# Editing a minibinder against an ECF sigma factor

The target is an RNA polymerase sigma-70 factor (ECF subfamily) from Flavobacteriaceae.

Target sequence: MPTKTNLSSNLLVLEFRKSNKRAFRKLYELYWEVMYVKAISIVENETIAKDIVQEIWIKLWQKREAIEIRNFEAYIHTSVRNNCYKYLRDKKFSSVRLDFIEKSYIISESASKKQHDLEETLSTIKQAMNSLPKRCKQIFELSRFKHYSNEEIAMELGISKKSVENQISVAVKSIRSNITILLIFIFS

Starting binder sequence: MSLEELAKKIKETKKAIIEMFSKLIEEARESGDKGVESFLRWLAKQVLEVHYEVASKKIKEVLEAES

Co-folded model of the target and the binder:
């Protein structure tokens, strides 16, 4: 894999931040097609994908002097995904809560009042997250909070995709084990 | 614990889980924090799945002890 591409991109980013329009154009030409293909795979609409990619570049130019970019390729991929999901969520407003309730369990509409273990459940989850090794917690947060794919996390952190998969599995198992213990206690 | 007491705890705990996550998810959605909203939806699914698994195992244990 070409390591020189990253060095060239870093030089173009430095010049782009200095308002060099040629550097900006070169960065756009290098990345627009990959961004478009990724956007299409998420939103499944060519016109929206083009609009999202265009908006990202316009905003990037507007904020060029203020943005610190450590890995431009990772930044671009993250920007595409975040903007695509923002579009999808704005399109799918209001019904999302009802879908969750209906798909996950039997619907309960009763005005039942008392909740007695809410804070304990949250505390247990926080404890499980805090007990994870630092790298494992970092990977899990990128995956679940930032919606990075395993491949994107691997690129961002410079580790194998398999290592990312293993660390996410460890985090999920830890969270589920802690919830299991709490619920066993509640039902005993 | 009797099966009736257990069934009541299972029902009450499930309802509490649903109400908590529904509120948290709505708050995340109103704030526009899509990362947090997506995480909470995933987490709610994990908690409800574990709740079902633990409840099922405990019901079986109570039934076997009564037979």
């Amino acid at each position: 894999m070409p390591t020189k591409t990253n060095l060239s991109s870093n030089l173009l980013v430095l010049e782009f931040r200095k308002s060099n329009k040629r550097a900006f154009r070169k960065l756009y030409e290098l990345y627009w097609e990959v961004m478009y293909v990724k956007a299409i795979s998420i939103v499944e609409n060519e016109t929206i994908a083009k609009d999202i990619v265009q908006e990202i570049w316009i905003k990037l130019w507007q904020k060029r002097e203020a943005i610190e970019i450590r890995n431009f390729e990772a930044y671009i991929h993250t920007s595409v995904r975040n903007n695509c999901y923002k579009y999808l969520r704005d399109k799918k407003f209001s019904s999302v809560r009802l879908d969750f309730i209906e798909k996950s369990y039997i619907i309960s509409e009763s005005a039942s009042k008392k909740q007695h273990d809410l804070e304990e459940t949250l505390s247990t989850i926080k404890q499980a997250m805090n007990s994870l090794p630092k790298r494992c917690k970092q990977i899990f947060e990128l995956s679940r909070f930032k919606h990075y794919s395993n491949e994107e996390i691997a690129m961002e952190l410079g580790i194998s995709k398999k290592s990312v998969e293993n660390q996410i599995s460890v985090a999920v198992k830890s969270i589920r084990s802690n919830i299991t213990i709490l619920l066993i206690f509640i039902f005993s | 614990m009797s099966l009736e007491e257990l069934a009541k705890k299972i029902k009450e705990t499930k309802k509490a889980i649903i109400e908590m996550f529904s509120k948290l998810i709505e708050e995340a959605r109103e704030s526009g924090d899509k990362g947090v909203e997506s995480f909470l939806r995933w987490l709610a699914k994990q908690v409800l799945e574990v709740h079902y698994e633990v409840a099922s195992k405990k019901i079986k244990e109570v039934l076997e002890a009564e037979s």

All structures and binding effects described here are computational predictions, not measurements.

## Helix 1 beside target E119 and L122

Under L24→R, the predicted affinity of the binder moves upward. In binder helix 1, L24 rests against target L122. The arginine keeps that contact and adds a salt bridge to target E119. The pose shifts, bringing binder I17, F21 and F39 against target L118, L122 and M129, respectively, while binder H51 leaves target L183. A long, positively charged side chain probably suits this boundary between nonpolar and acidic surface. The variant becomes the incumbent, the best design so far and the base for further edits.

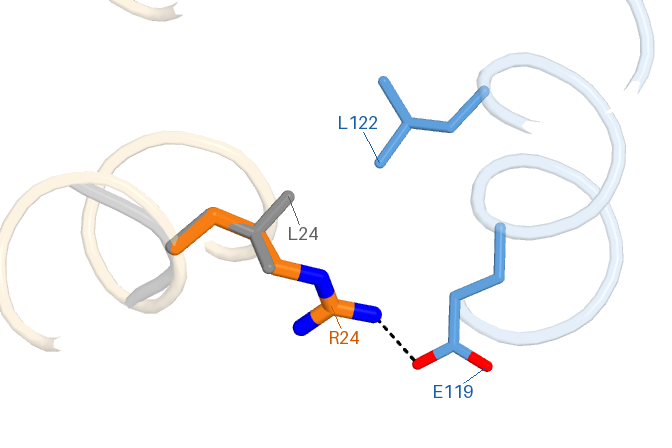
L24→R beside target E119 and L122, with the old binder laid onto the new pose, the old side chain gray, the new one orange and target residues blue. Only one of the repeated predictions is pictured each time, with dashes for its possible hydrogen bonds; the text counts only contacts that most of the models share.

## Nonpolar and charged contacts along both helices

With E4→D + V47→A, the computed affinity for the target stays about where it was. Binder D4 preserves the salt bridge that E4 makes with target R64, and also packs against and hydrogen-bonds to target W61. In helix 2, the small A47 only grazes target I179, on which the valine rests. The binder also shifts in pose. A gain may offset a loss, but neither edit is tested alone, and neither is kept.

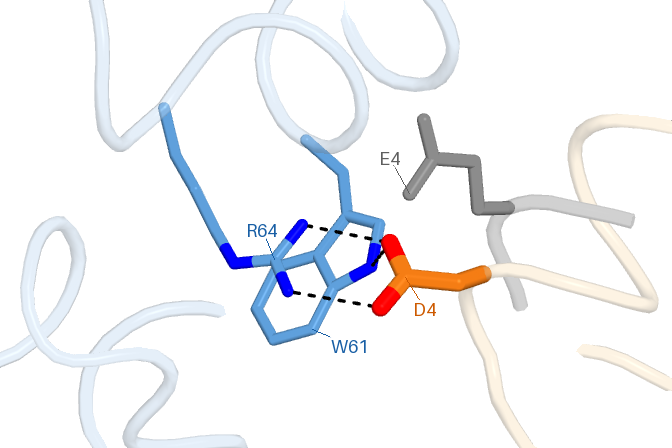
E4→D with target W61 and R64.

For F39→L + L63→I, the prediction is reduced binding. Binder F39 spans target M129, F140 and F145, whereas leucine reaches only F140. Binder L63 lies against target R25, but isoleucine finds no stable partner in the shifted pose. Either loss of packing could account for the result, and the incumbent stands.

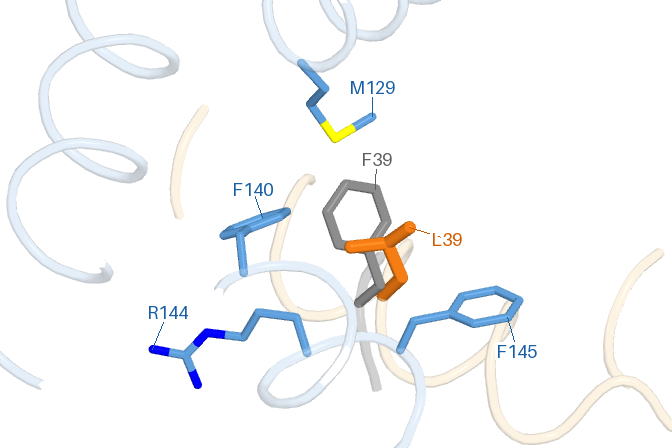
F39→L among target M129, F140, R144 and F145.

It seems that I10→E, when placed in the incumbent, is unfavorable to modelled binding. The glutamate still touches target F187, as the isoleucine does, but it brings a negative charge close to target E55. Repulsion, together with a poorer match to the aromatic ring, plausibly outweighs a new contact between binder I59 and target I58. The binder retains I10.

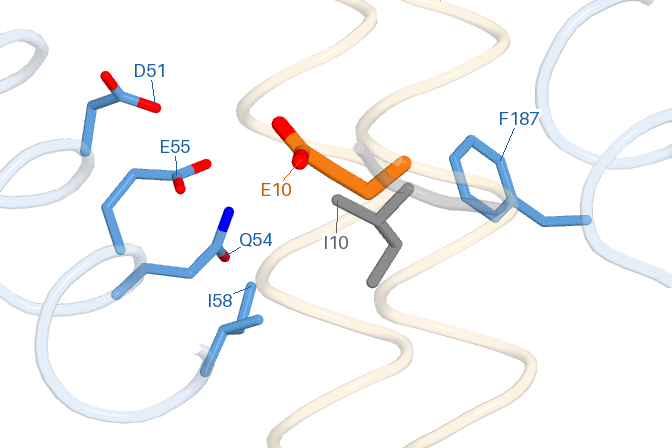
I10→E near target E55, I58 and F187.

As for R24→L + S56→K, the binder is predicted to end up binding worse. The restored leucine packs against target L122 but cannot pair with E119. Binder S56 only brushes target Q54, and K56 makes no lasting contact. As the pose shifts, binder F39 leaves target M129 and binder H51 regains target L183. The reversal of the earlier favorable edit probably contributes, although a cost from K56 cannot be excluded. Both edits are dropped.

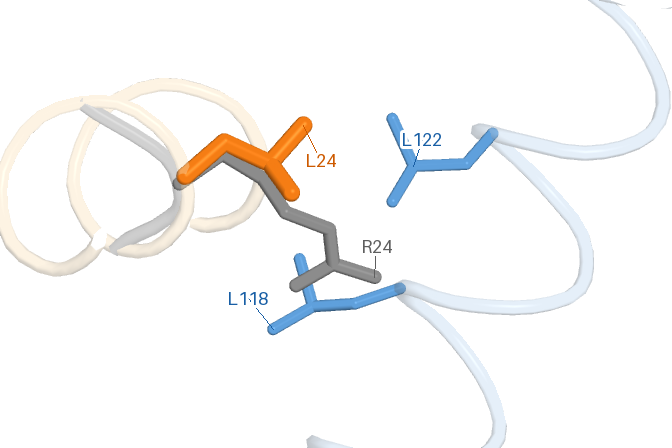
R24→L beside target L118 and L122, with the old binder laid onto the new pose.

Under R24→K, the expected affinity hardly moves. Lysine maintains the packing against target L122 but lacks the salt bridge to target E119. That particular bridge therefore appears dispensable, and the advantage over leucine may come from the length and positive charge that lysine and arginine share. The incumbent keeps R24.

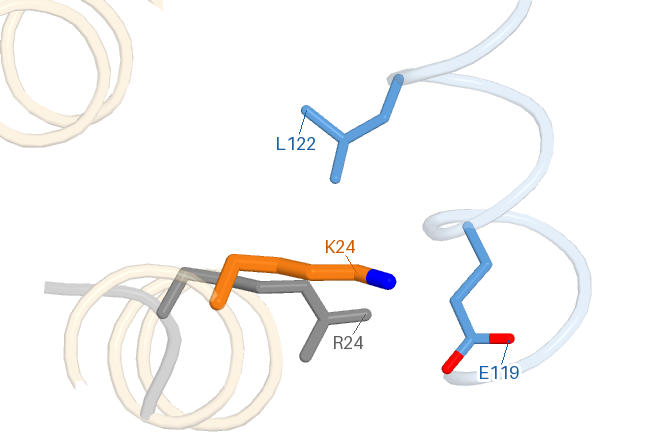
R24→K with target E119 and L122.

With K11→L, the predicted affinity of the binder for the target rises. Binder K11 has no persistent partner, whereas leucine settles against target E55 and I58. Elsewhere in helix 1, K14 gains a salt bridge to target E55, A7 meets target Q62, and I18 meets target E102. The likely benefit is nonpolar cover for I58, perhaps helped by the neighboring charge pair. L11 joins R24 in the incumbent.

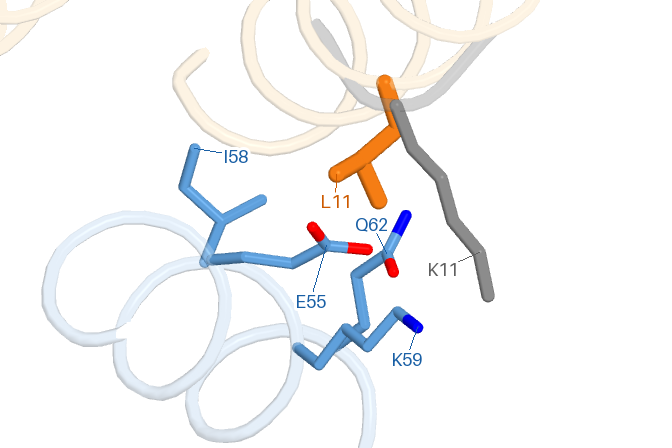
K11→L near target E55, I58, K59 and Q62.

## The binder's ends and the edge of the interface

The computed verdict on A44→S + L63→Y is weaker binding. Binder position 44 has no stable target contact as either alanine or serine. L63, however, nestles against target K21, F24 and R25, and tyrosine gives up this patch. Binder L3 also loses target F24, while T13 gains and M1 loses contact with target F187. The larger ring may fit poorly, though serine could also unsettle helix 2. Neither edit is carried forward.

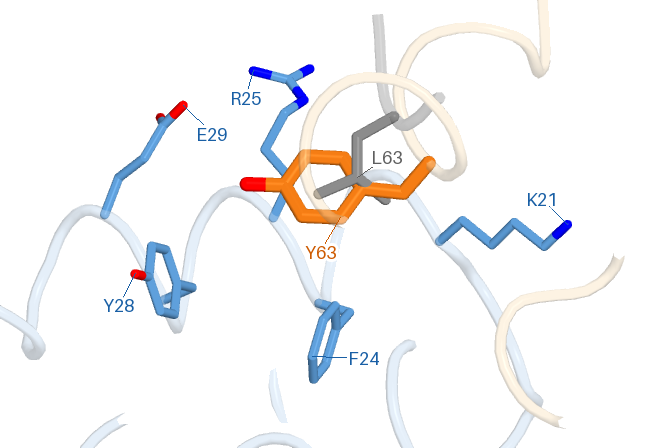
L63→Y near target K21, F24 and R25.

Placed in the incumbent, S22→R seems inconsequential for predicted binding. Binder S22 skims target L98 and I101. Arginine extends to target K103 as well, but its contacts remain just as faint, which suggests that the position is too loosely engaged for the change to matter. S22 stays.

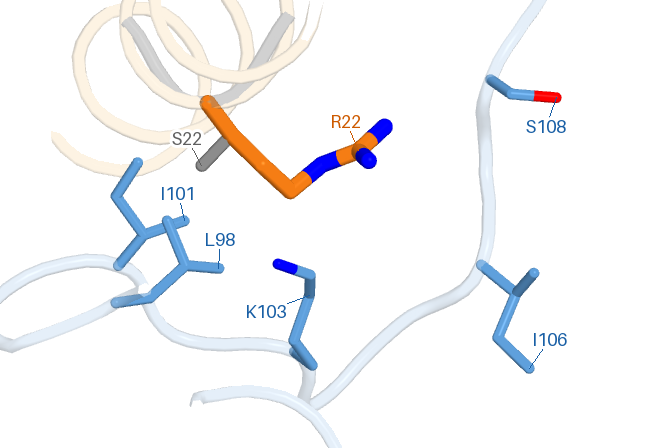
S22→R near target L98, I101 and K103.

As for L3→F, the modelled variant binds less well than the incumbent. Binder L3 fits against target K21, F24 and W61, and phenylalanine holds on to F24 and W61 but loses K21. Farther along the helix, binder A7, K15 and I18 part from target Q62, Y105 and E102, respectively. Even among aromatic neighbors, a rigid ring may be the wrong shape and disturb how the helix lies. L3 is retained.

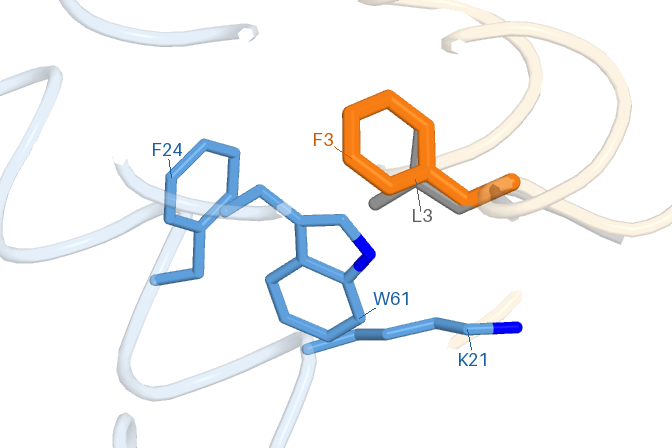
L3→F with target K21, F24 and W61.

Under E66→D, the computed affinity is essentially unchanged. Near the binder's C terminus, E66 leans on target K21, while the shorter aspartate only just reaches target R22. Helix 1 gains a contact with target L118 and loses those of K15 and I18 with target Y105 and E102. This end of the binder appears to tolerate either acid, and the incumbent remains as it is.

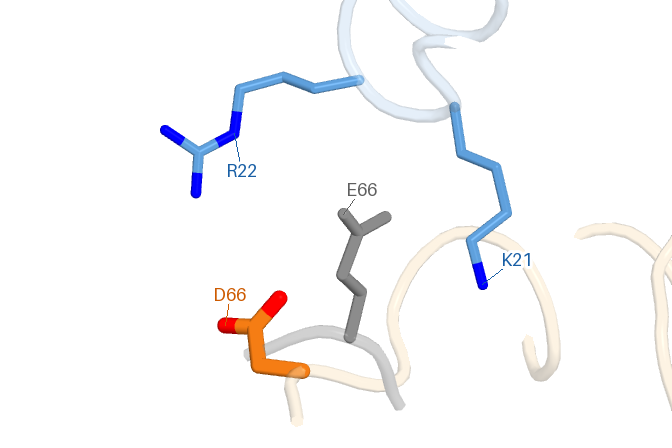
E66→D beside target K21 and R22.

## Target I58 and W61, and the surface under helix 2

With A7→L + V50→I, the expected affinity for the target rises. Binder A7 touches target Q62, whereas the larger leucine reaches the hydrophobic target residues I58 and W61. Binder I50 has the same partners as V50, namely target R176, I179, T180 and L183. Binder K9 and T13 gain packing against target I186 and F187, while I18 and V54 lose target E102 and T180. Fuller nonpolar packing is a reasonable explanation, but the credit cannot be assigned to either edit alone. Both enter the incumbent.

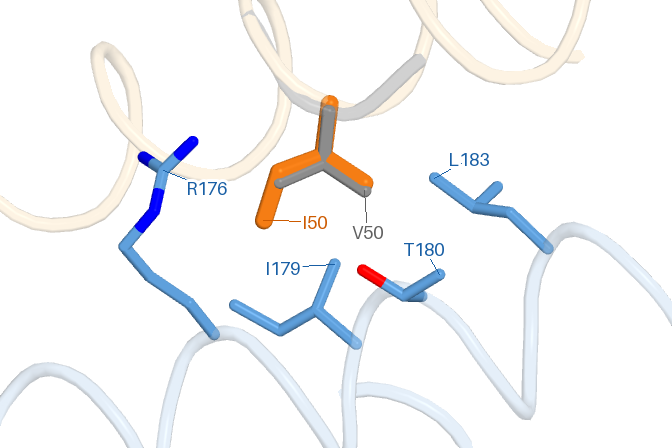
V50→I among target R176, I179, T180 and L183.

For G35→L, the predicted call is reduced binding. In helix 2, G35 lies just within reach of target R144, F145 and H147. Leucine packs against H147 alone. The contacts do not clearly explain the decline, although a bulky side chain might hinder close approach here. The glycine is kept.

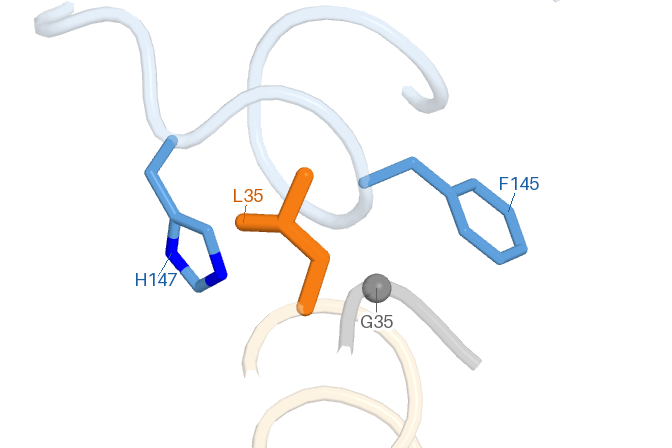
G35→L beside target F145 and H147.

## The middle of helix 1

It appears that K14→Y + M20→L, introduced into the incumbent, is strongly unfavorable to computed binding. Binder K14 forms salt bridges with target D51 and E55. Tyrosine still rests on D51 but has no charge to pair with either acid. Binder L20 retains the methionine's contacts with target L118 and L122, while binder Y52 loses a backbone hydrogen bond with target Q54. Lost charge pairing is a plausible cause, though this variant does not separate the edits. Both are discarded.

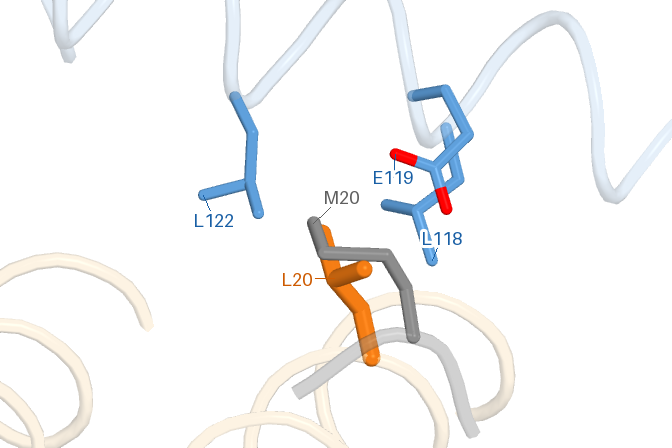
M20→L near target L118, E119 and L122.

As for K14→D, the binder is predicted to end up binding far worse. The salt bridges to target D51 and E55 disappear, and the aspartate makes only glancing contact with target E44. The pose shifts, and despite new contacts elsewhere, binder L3 comes away from target K21, F24 and W61. This single edit supports the inference that the acidic patch needs a long, positive partner. The incumbent keeps K14.

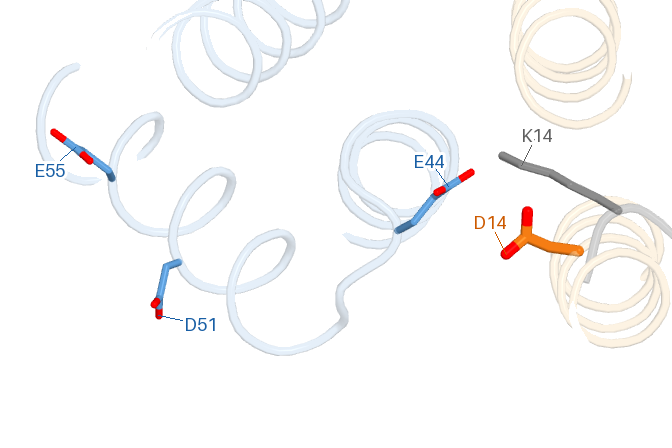
K14→D with target E44, D51 and E55.

## The whole interface

The best design carries A7→L + K11→L + L24→R + V50→I. It is predicted to bind far better than the starting binder, and its interface is modelled with confidence.

Final binder sequence: MSLEELLKKILETKKAIIEMFSKRIEEARESGDKGVESFLRWLAKQVLEIHYEVASKKIKEVLEAES

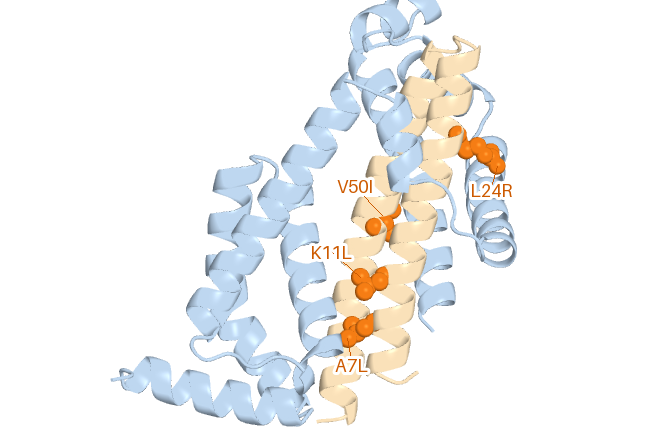
The final complex, with the target pale blue, the binder pale orange and the side chains that differ from the start as orange spheres.

The predictions favor aliphatic side chains at binder positions 3, 7, 10 and 11, covering target F24, I58, W61 and F187. They also favor positive charge beside the target's acids: above all K14 against target D51 and E55, and arginine or lysine at position 24 near target E119 and L122.

On helix 2, the favored design places aromatic F39 against target M129, F140 and F145, branched I50 against target I179 and L183, and L63 against target K21, F24 and R25. These preferences, like that for L7, rest on paired edits. Binder W42 adds packing, and Q46, E49 and E53 make polar contacts with target R176, but no variant tests them.

The predictions argue against acids at binder positions 10 and 14, phenylalanine at 3 and leucine in place of G35. Less certainly, they also disfavor tyrosine at 14, a smaller side chain at 39, and isoleucine or tyrosine at 63.